# Nanobody variants against a Streptomyces LuxR-type protein

The target is an HTH luxR-type domain-containing protein from Streptomyces.

Target sequence: MAVVVQEHAPDFTALTDREREVLLLLATGEQNRRLARRLGIAERTVRAHTASIVRKLALTSRFEAAIVSHLYADDIRGARG

Starting nanobody, numbered sequentially along the chain: EVQLVESGGGVVQPGGSLRLSCAASGFISSIKVMYWYRQAAGIERELIASILSNGTTFYVDSVKGRFTISRDNSENTMYLQMNSLRAEDTGLYYCAAFTQTYSGGRKEYFRYWGQGTLVTVSS

Predicted complex (target, then binder):
Amino acid sequence: MAVVVQEHAPDFTALTDREREVLLLLATGEQNRRLARRLGIAERTVRAHTASIVRKLALTSRFEAAIVSHLYADDIRGARG
Amino acid sequence: EVQLVESGGGVVQPGGSLRLSCAASGFISSIKVMYWYRQAAGIERELIASILSNGTTFYVDSVKGRFTISRDNSENTMYLQMNSLRAEDTGLYYCAAFTQTYSGGRKEYFRYWGQGTLVTVSS
Repeated sequence: MAVVVQEHAPDFTALTDREREVLLLLATGEQNRRLARRLGIAERTVRAHTASIVRKLALTSRFEAAIVSHLYADDIRGARG
Repeated sequence: EVQLVESGGGVVQPGGSLRLSCAASGFISSIKVMYWYRQAAGIERELIASILSNGTTFYVDSVKGRFTISRDNSENTMYLQMNSLRAEDTGLYYCAAFTQTYSGGRKEYFRYWGQGTLVTVSS
């Protein structure tokens, strides 16, 4: 087992601008109701964006997406679709 | 570079508690996330909890409500308080840290692992 492993950022250009905005907010750990209020959209739309993010980035859960958001925030902000 | 050293593992009866520690040293300002993983015999390593540099915590469902991850910034130490332990919690517990550094203007990302500390829950 290696003591250290180099990692690479996911490809965030696969996400839409709105999906990147949602992804950045997942790192806060806030519930979908609060995220929907901050974004001015329905809660079901937050869930749809989250599902799309998880699928596009080949993740397994919202939990992983929140971690990815925190780890790669600068890369997410720098991506343009 | 980052070094991680786990401690606090041991033998405990079902329903008991243990507190694991993970001491981080080296270039610790580069650490963005710290994690606890566990590995039971014959099974792949499982992520069970994480703490982000902003203090936000995440847990898998099997440990939520029983385990608490925390960090003491003054000692660069992460903890896992494990309560209501069950036989299924038996395994080797690993600390990990995800880092971001710069080399020649390029961002580089690394995951560092500790050696593990053994937890045995037996009647």

All structures and binding outcomes here are computer predictions, not measurements.

## CDR3 and CDR1 at the target's strand and helix

The first variant carries F110Y in CDR3, where F110 lies against V4 and Q6 of the target's N-terminal strand. It ranks about level with the starting design, which remains the parent. Y110 keeps the same contacts, so the added hydroxyl appears to contribute little.

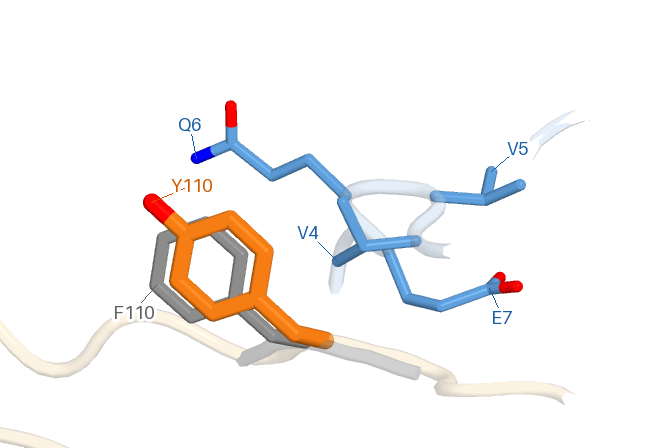
F110Y beside target V4, V5, Q6 and E7, with the old side chain gray, the new one orange and target residues blue. Only one of the repeated predictions is pictured each time, with dashes for its possible hydrogen bonds; some don't hold up in repeat predictions, and the text doesn't count them.

In V33A/Y59V, the CDR1 residue V33 rests on target I67 and L71, while Y59 in CDR2 only grazes target F63. Predicted affinity increases, and this variant becomes the parent. A33 just reaches target L71, and V59 has no stable contact. Binder L52 now meets target I67, while binder L47 loses target F63. A smaller residue at 33 may let L52 settle against the helix, but neither change is tested alone.

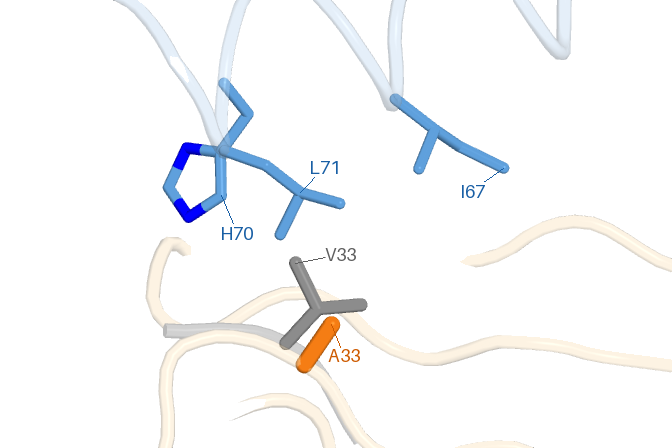
V33A with target I67, H70 and L71.

## CDR2 and CDR3 around target H70 and E7

L52Q/T56V alters CDR2, where L52 contacts target I67 and H70, and T56 brushes target A27. The variant ranks far lower and is dropped. The model cannot place it reliably on the target, so its contacts are unknown. A polar amide may be a poor substitute for leucine on this surface, although T56V could also contribute.

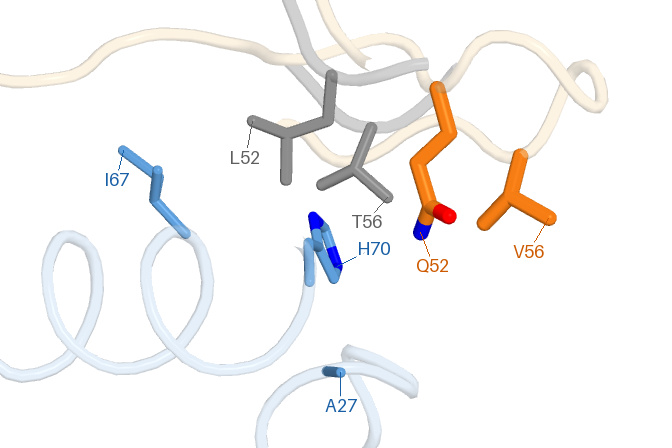
L52Q/T56V with target A27, I67 and H70.

F98N replaces a CDR3 ring that sits against target E7, L71 and Y72. This variant comes out ahead in the prediction and is carried forward. N98 keeps the contact with target L71 and hydrogen-bonds to target E7, which loses its salt bridge to binder R111. Binder Q100 gains a hydrogen bond to the target L71 backbone, and binder F58 and V60 pick up target G29 and F63, respectively. A small amide probably suits the glutamate's carboxylate better than a nonpolar ring does.

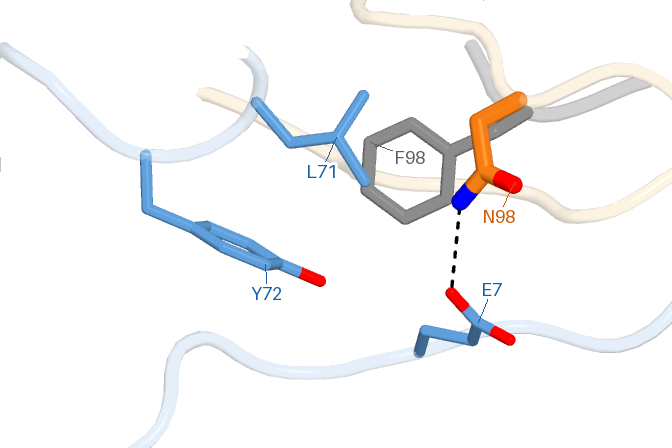
F98N with target E7, L71 and Y72.

S53Q/N98Y changes S53, which has backbone and side-chain hydrogen bonds to target H70, along with N98, the partner of target E7 and L71. By the score it is far inferior, and the parent stays. Q53 keeps only the backbone bond. Y98 lies against target E7, L71 and Y72 and hydrogen-bonds to Y72 instead of E7. Binder R111 regains its salt bridge, while binder L52 loses target I67 and binder Q100 loses its bond to target L71. The lost side-chain bonds at either changed position could explain the drop.

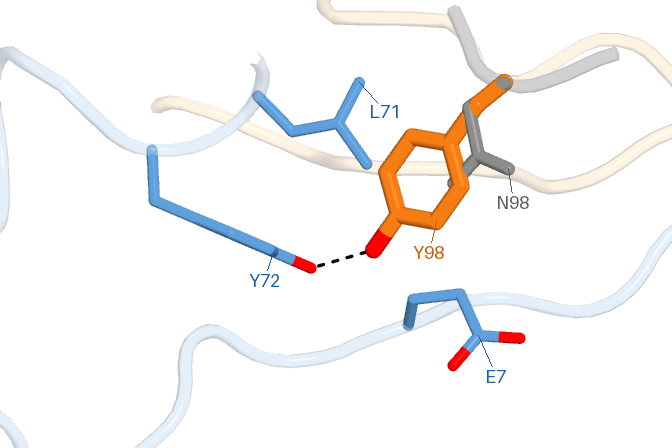
N98Y with target E7, L71 and Y72.

N54T/V59Y restores the starting tyrosine at 59, where valine now skims target F63, and replaces N54, which touches target H70 and hydrogen-bonds to the target A27 backbone. The variant ranks higher and becomes the parent. T54 and Y59 make only glancing contact with target H70 and F63, respectively. Binder L52 loses target I67, and binder S53 loses its backbone bond to target H70. These contacts do not explain the gain, which cannot be assigned to either change.

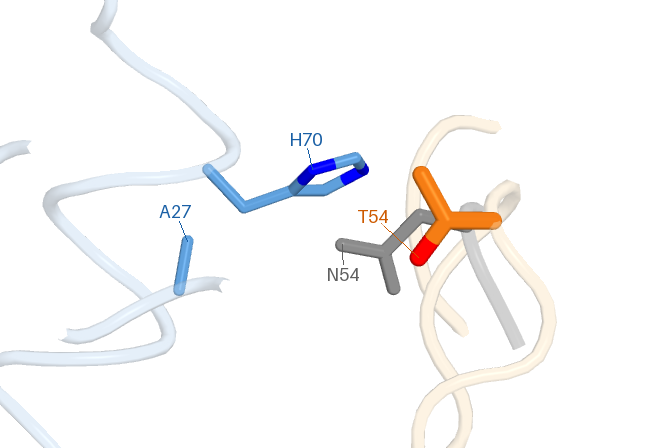
N54T with target A27 and H70.

## CDR2 near target A27 and F63, with CDR3

F58W/N98Y pairs a change at F58, which covers target G29, F63 and A66, with replacement of the asparagine bonded to target E7. Predicted affinity decreases sharply, so neither change is kept. W58 retains its neighbors and also reaches target A27, while binder V60 loses target F63. Y98 again bonds to target Y72 instead of E7, and the salt bridge from binder R111 returns. Both tyrosine variants at 98 fall steeply, which suggests that this change is costly and leaves the effect of tryptophan unresolved.

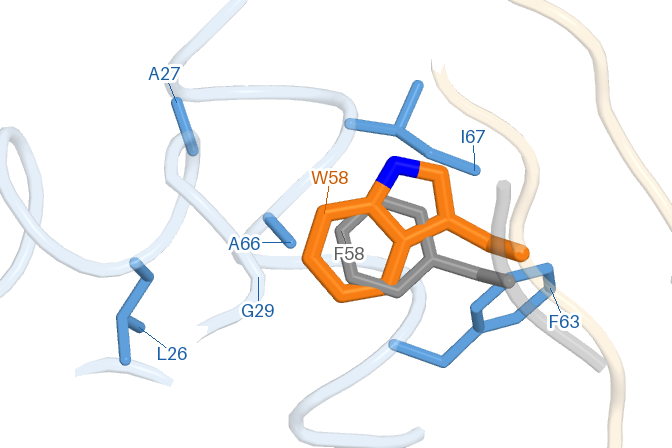
F58W with target A27, G29, F63 and A66 and their neighbors.

In T56E/Y112F, the parent's T56 lightly touches target A27, T28 and G29, and its Y112 leans on target V4. The variant comes out far behind in the prediction and is set aside. E56 finds no lasting partner, F112 still meets target V4, and framework R45 loses target M1. A charge at 56 may be unfavorable near the target's backbone carbonyls, though loss of the hydroxyl at 112 may also matter.

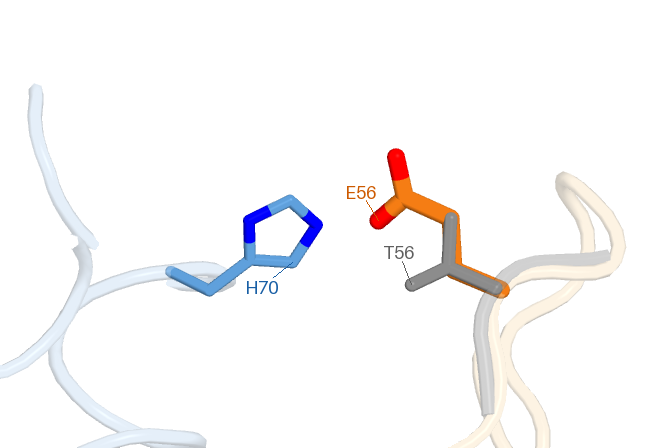
T56E with target H70, the old binder superimposed on the new pose.

F58L/K107R replaces the ring over target G29, F63 and A66 and the CDR3 lysine that forms a salt bridge with target D74. Predicted affinity is essentially unchanged, and the parent is retained. L58 contacts only target F63, while R107 pairs with target D75. A smaller hydrophobic residue seems adequate at 58, unless the arginine offsets a loss there.

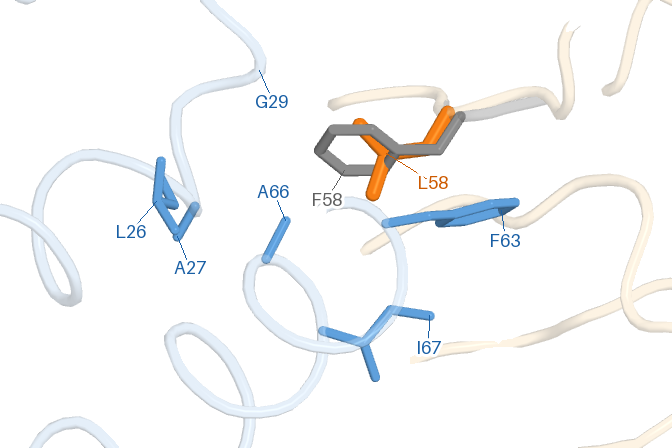
F58L with target G29, F63, A66 and nearby residues.

F58L/N98F makes the same change at F58 and returns N98, the hydrogen-bond partner of target E7, to phenylalanine. It ranks far below the parent and is discarded. L58 touches target F63 and A66, and F98 lies against target E7, L71 and Y72 without a hydrogen bond. On the binder, R111 recovers its salt bridge and S53 its backbone bond, K107 shifts from target D74 to D75, and S50 loses target F63. Since L58 is tolerated alongside R107 and F98N alone is favorable, the reversion at 98 is the likelier cause.

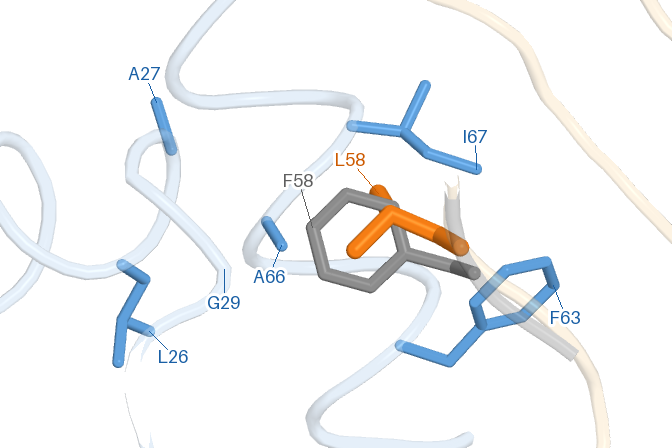
F58L with target L26, A27, G29, F63, A66 and I67.

## CDR2 and CDR1 along the helix bearing F63 and H70

S50D/L52G changes S50, which sits against target F63, and L52, which rests on target H70. The variant is far inferior by the score and is not adopted. No dependable binding arrangement emerges. Aspartate would put a charge beside an aromatic ring, and glycine would remove the leucine's packing surface and loosen the backbone. Either could disrupt this patch.

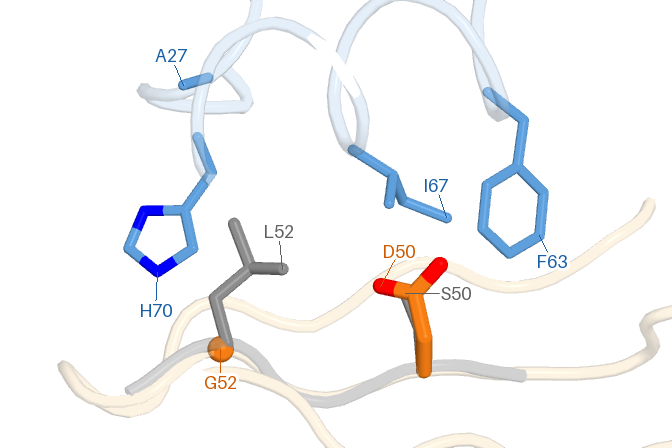
S50D/L52G overlaid on the earlier design's pose, with target A27, F63, I67 and H70.

L52Y/S53Q alters adjacent partners of target H70: L52 provides nonpolar contact and S53 a hydrogen bond. Predicted affinity decreases greatly, leaving the parent in place. The variant's position on the target is again uncertain. Both new side chains are larger and may crowd the helix. Every replacement of L52 accompanies a steep fall, which suggests that leucine's size and character fit here, although each comes with a second change.

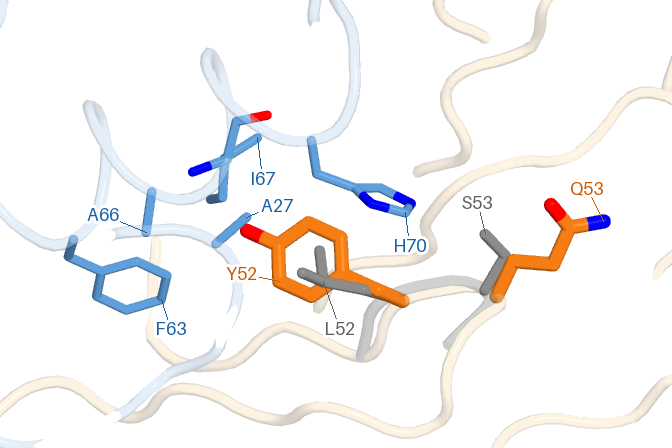
L52Y/S53Q overlaid on the earlier design's pose, with target A27, F63, A66, I67 and H70.

K32Y/E108Y replaces K32 in CDR1, whose backbone hydrogen-bonds to target H70, and E108 in CDR3, which grazes target Q6. This variant ranks lower and is not kept. Y32 preserves the backbone bond, and Y108 remains marginal to target Q6. The contacts offer no explanation for the decline.

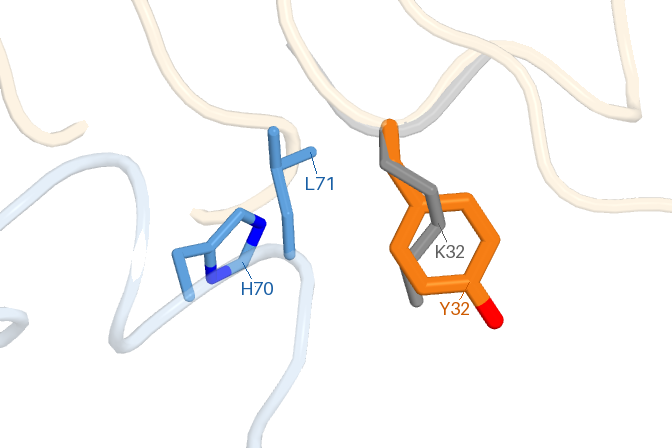
K32Y with target H70 and L71.

## The target's acidic residues and neighboring nonpolar surface

Q100R changes a CDR3 glutamine that only skims target L71 in the parent. The two come out about even in the prediction, so Q100 stays. R100 forms a salt bridge with target D74, while binder K107 moves from target D74 to D75. The new pairing may gain little because such charges are already well served by water.

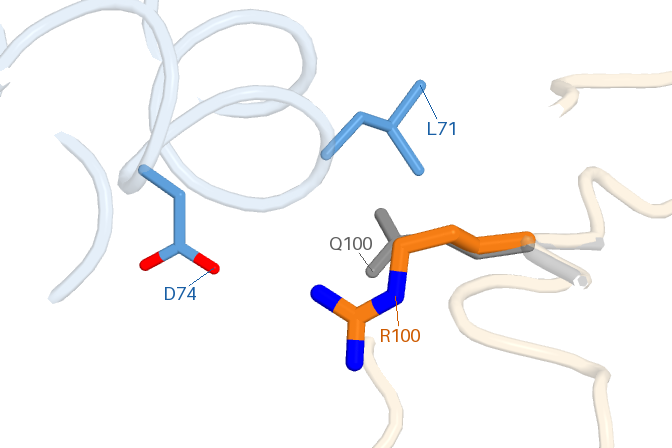
Q100R with target L71 and D74.

S50Y/N98V replaces the serine beside target F63 and the asparagine that engages target E7 and L71. The variant ranks much lower, and the parent stands. Y50 contacts target F63 and I67 and hydrogen-bonds to the F63 backbone, while V98 touches only target L71. Binder Y109 trades its bond to target D75 for one to the target L71 backbone, binder K32 gains contact with target L71, and the binder R111 salt bridge returns. The added contacts may fail to offset the lost bond from N98, or tyrosine may be too bulky at 50.

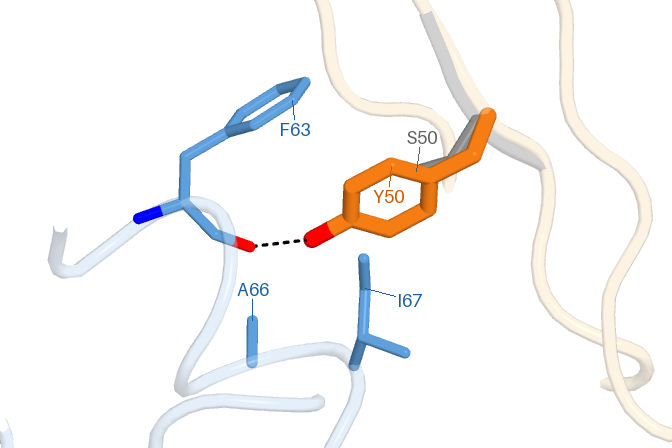
S50Y with target F63, A66 and I67.

N98I/F110Y replaces the same asparagine at target E7 and L71, together with the ring lying on target V4 and Q6. It comes out far behind the parent in the prediction and is dropped. Both new residues keep those neighbors, but isoleucine's side chain cannot hydrogen-bond to target E7. Binder Y109 again switches from target D75 to the L71 backbone, and binder R111 regains its salt bridge. F110Y alone is neutral in the starting design, so N98I probably accounts for the loss.

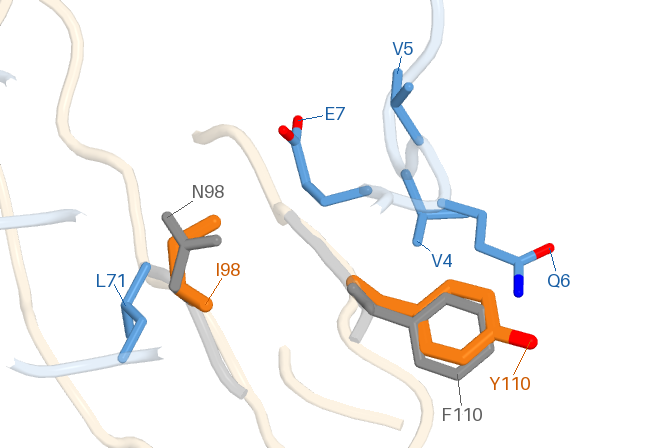
N98I/F110Y with target V4, V5, Q6, E7 and L71.

## The whole interface

The best design is V33A/N54T/F98N, with position 59 back to its original tyrosine. It ranks far higher than the starting nanobody, and its interface is predicted with confidence.

Final sequence: EVQLVESGGGVVQPGGSLRLSCAASGFISSIKAMYWYRQAAGIERELIASILSTGTTFYVDSVKGRFTISRDNSENTMYLQMNSLRAEDTGLYYCAANTQTYSGGRKEYFRYWGQGTLVTVSS

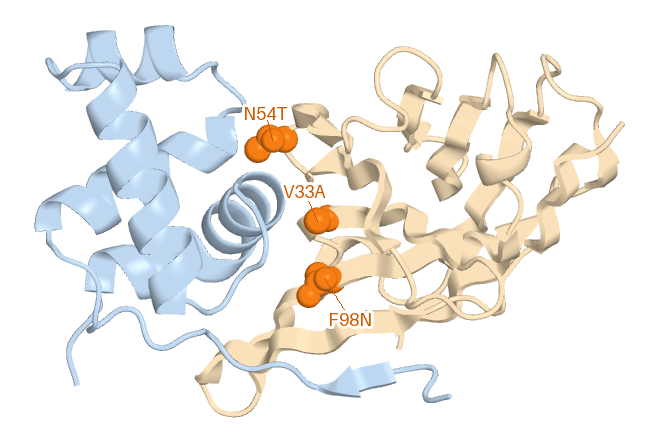
The final complex, with the target pale blue, the binder pale orange and side chains that differ from the start as orange spheres.

The predictions favor a binder that pairs with the target's N-terminal strand while covering its helical surface. Binder Y109, R111 and W113 make backbone hydrogen bonds with target E7, V5 and V3, respectively. Aromatic residues at binder 110 and 112 cover target V4, with phenylalanine or tyrosine serving about equally at 110. The clearest preference is asparagine at binder 98, a small polar residue that bonds to target E7 while touching target L71.

On the helix, the favored binder has leucine at 52 and serine at 53 against target H70, and serine at 50 and a hydrophobic residue at 58 against target F63. Alanine at 33 and threonine at 54 belong to favorable pairs of changes, though their separate effects are unknown.

The predictions argue against aromatic or branched nonpolar residues at 98. Less firmly, because those changes come only in pairs, they disfavor replacing L52, enlarging S50 or S53, placing acidic residues at 50 or 56, and putting tyrosines at both 32 and 108. An extra salt bridge to the target's D74 and D75 patch brings no evident gain in predicted affinity.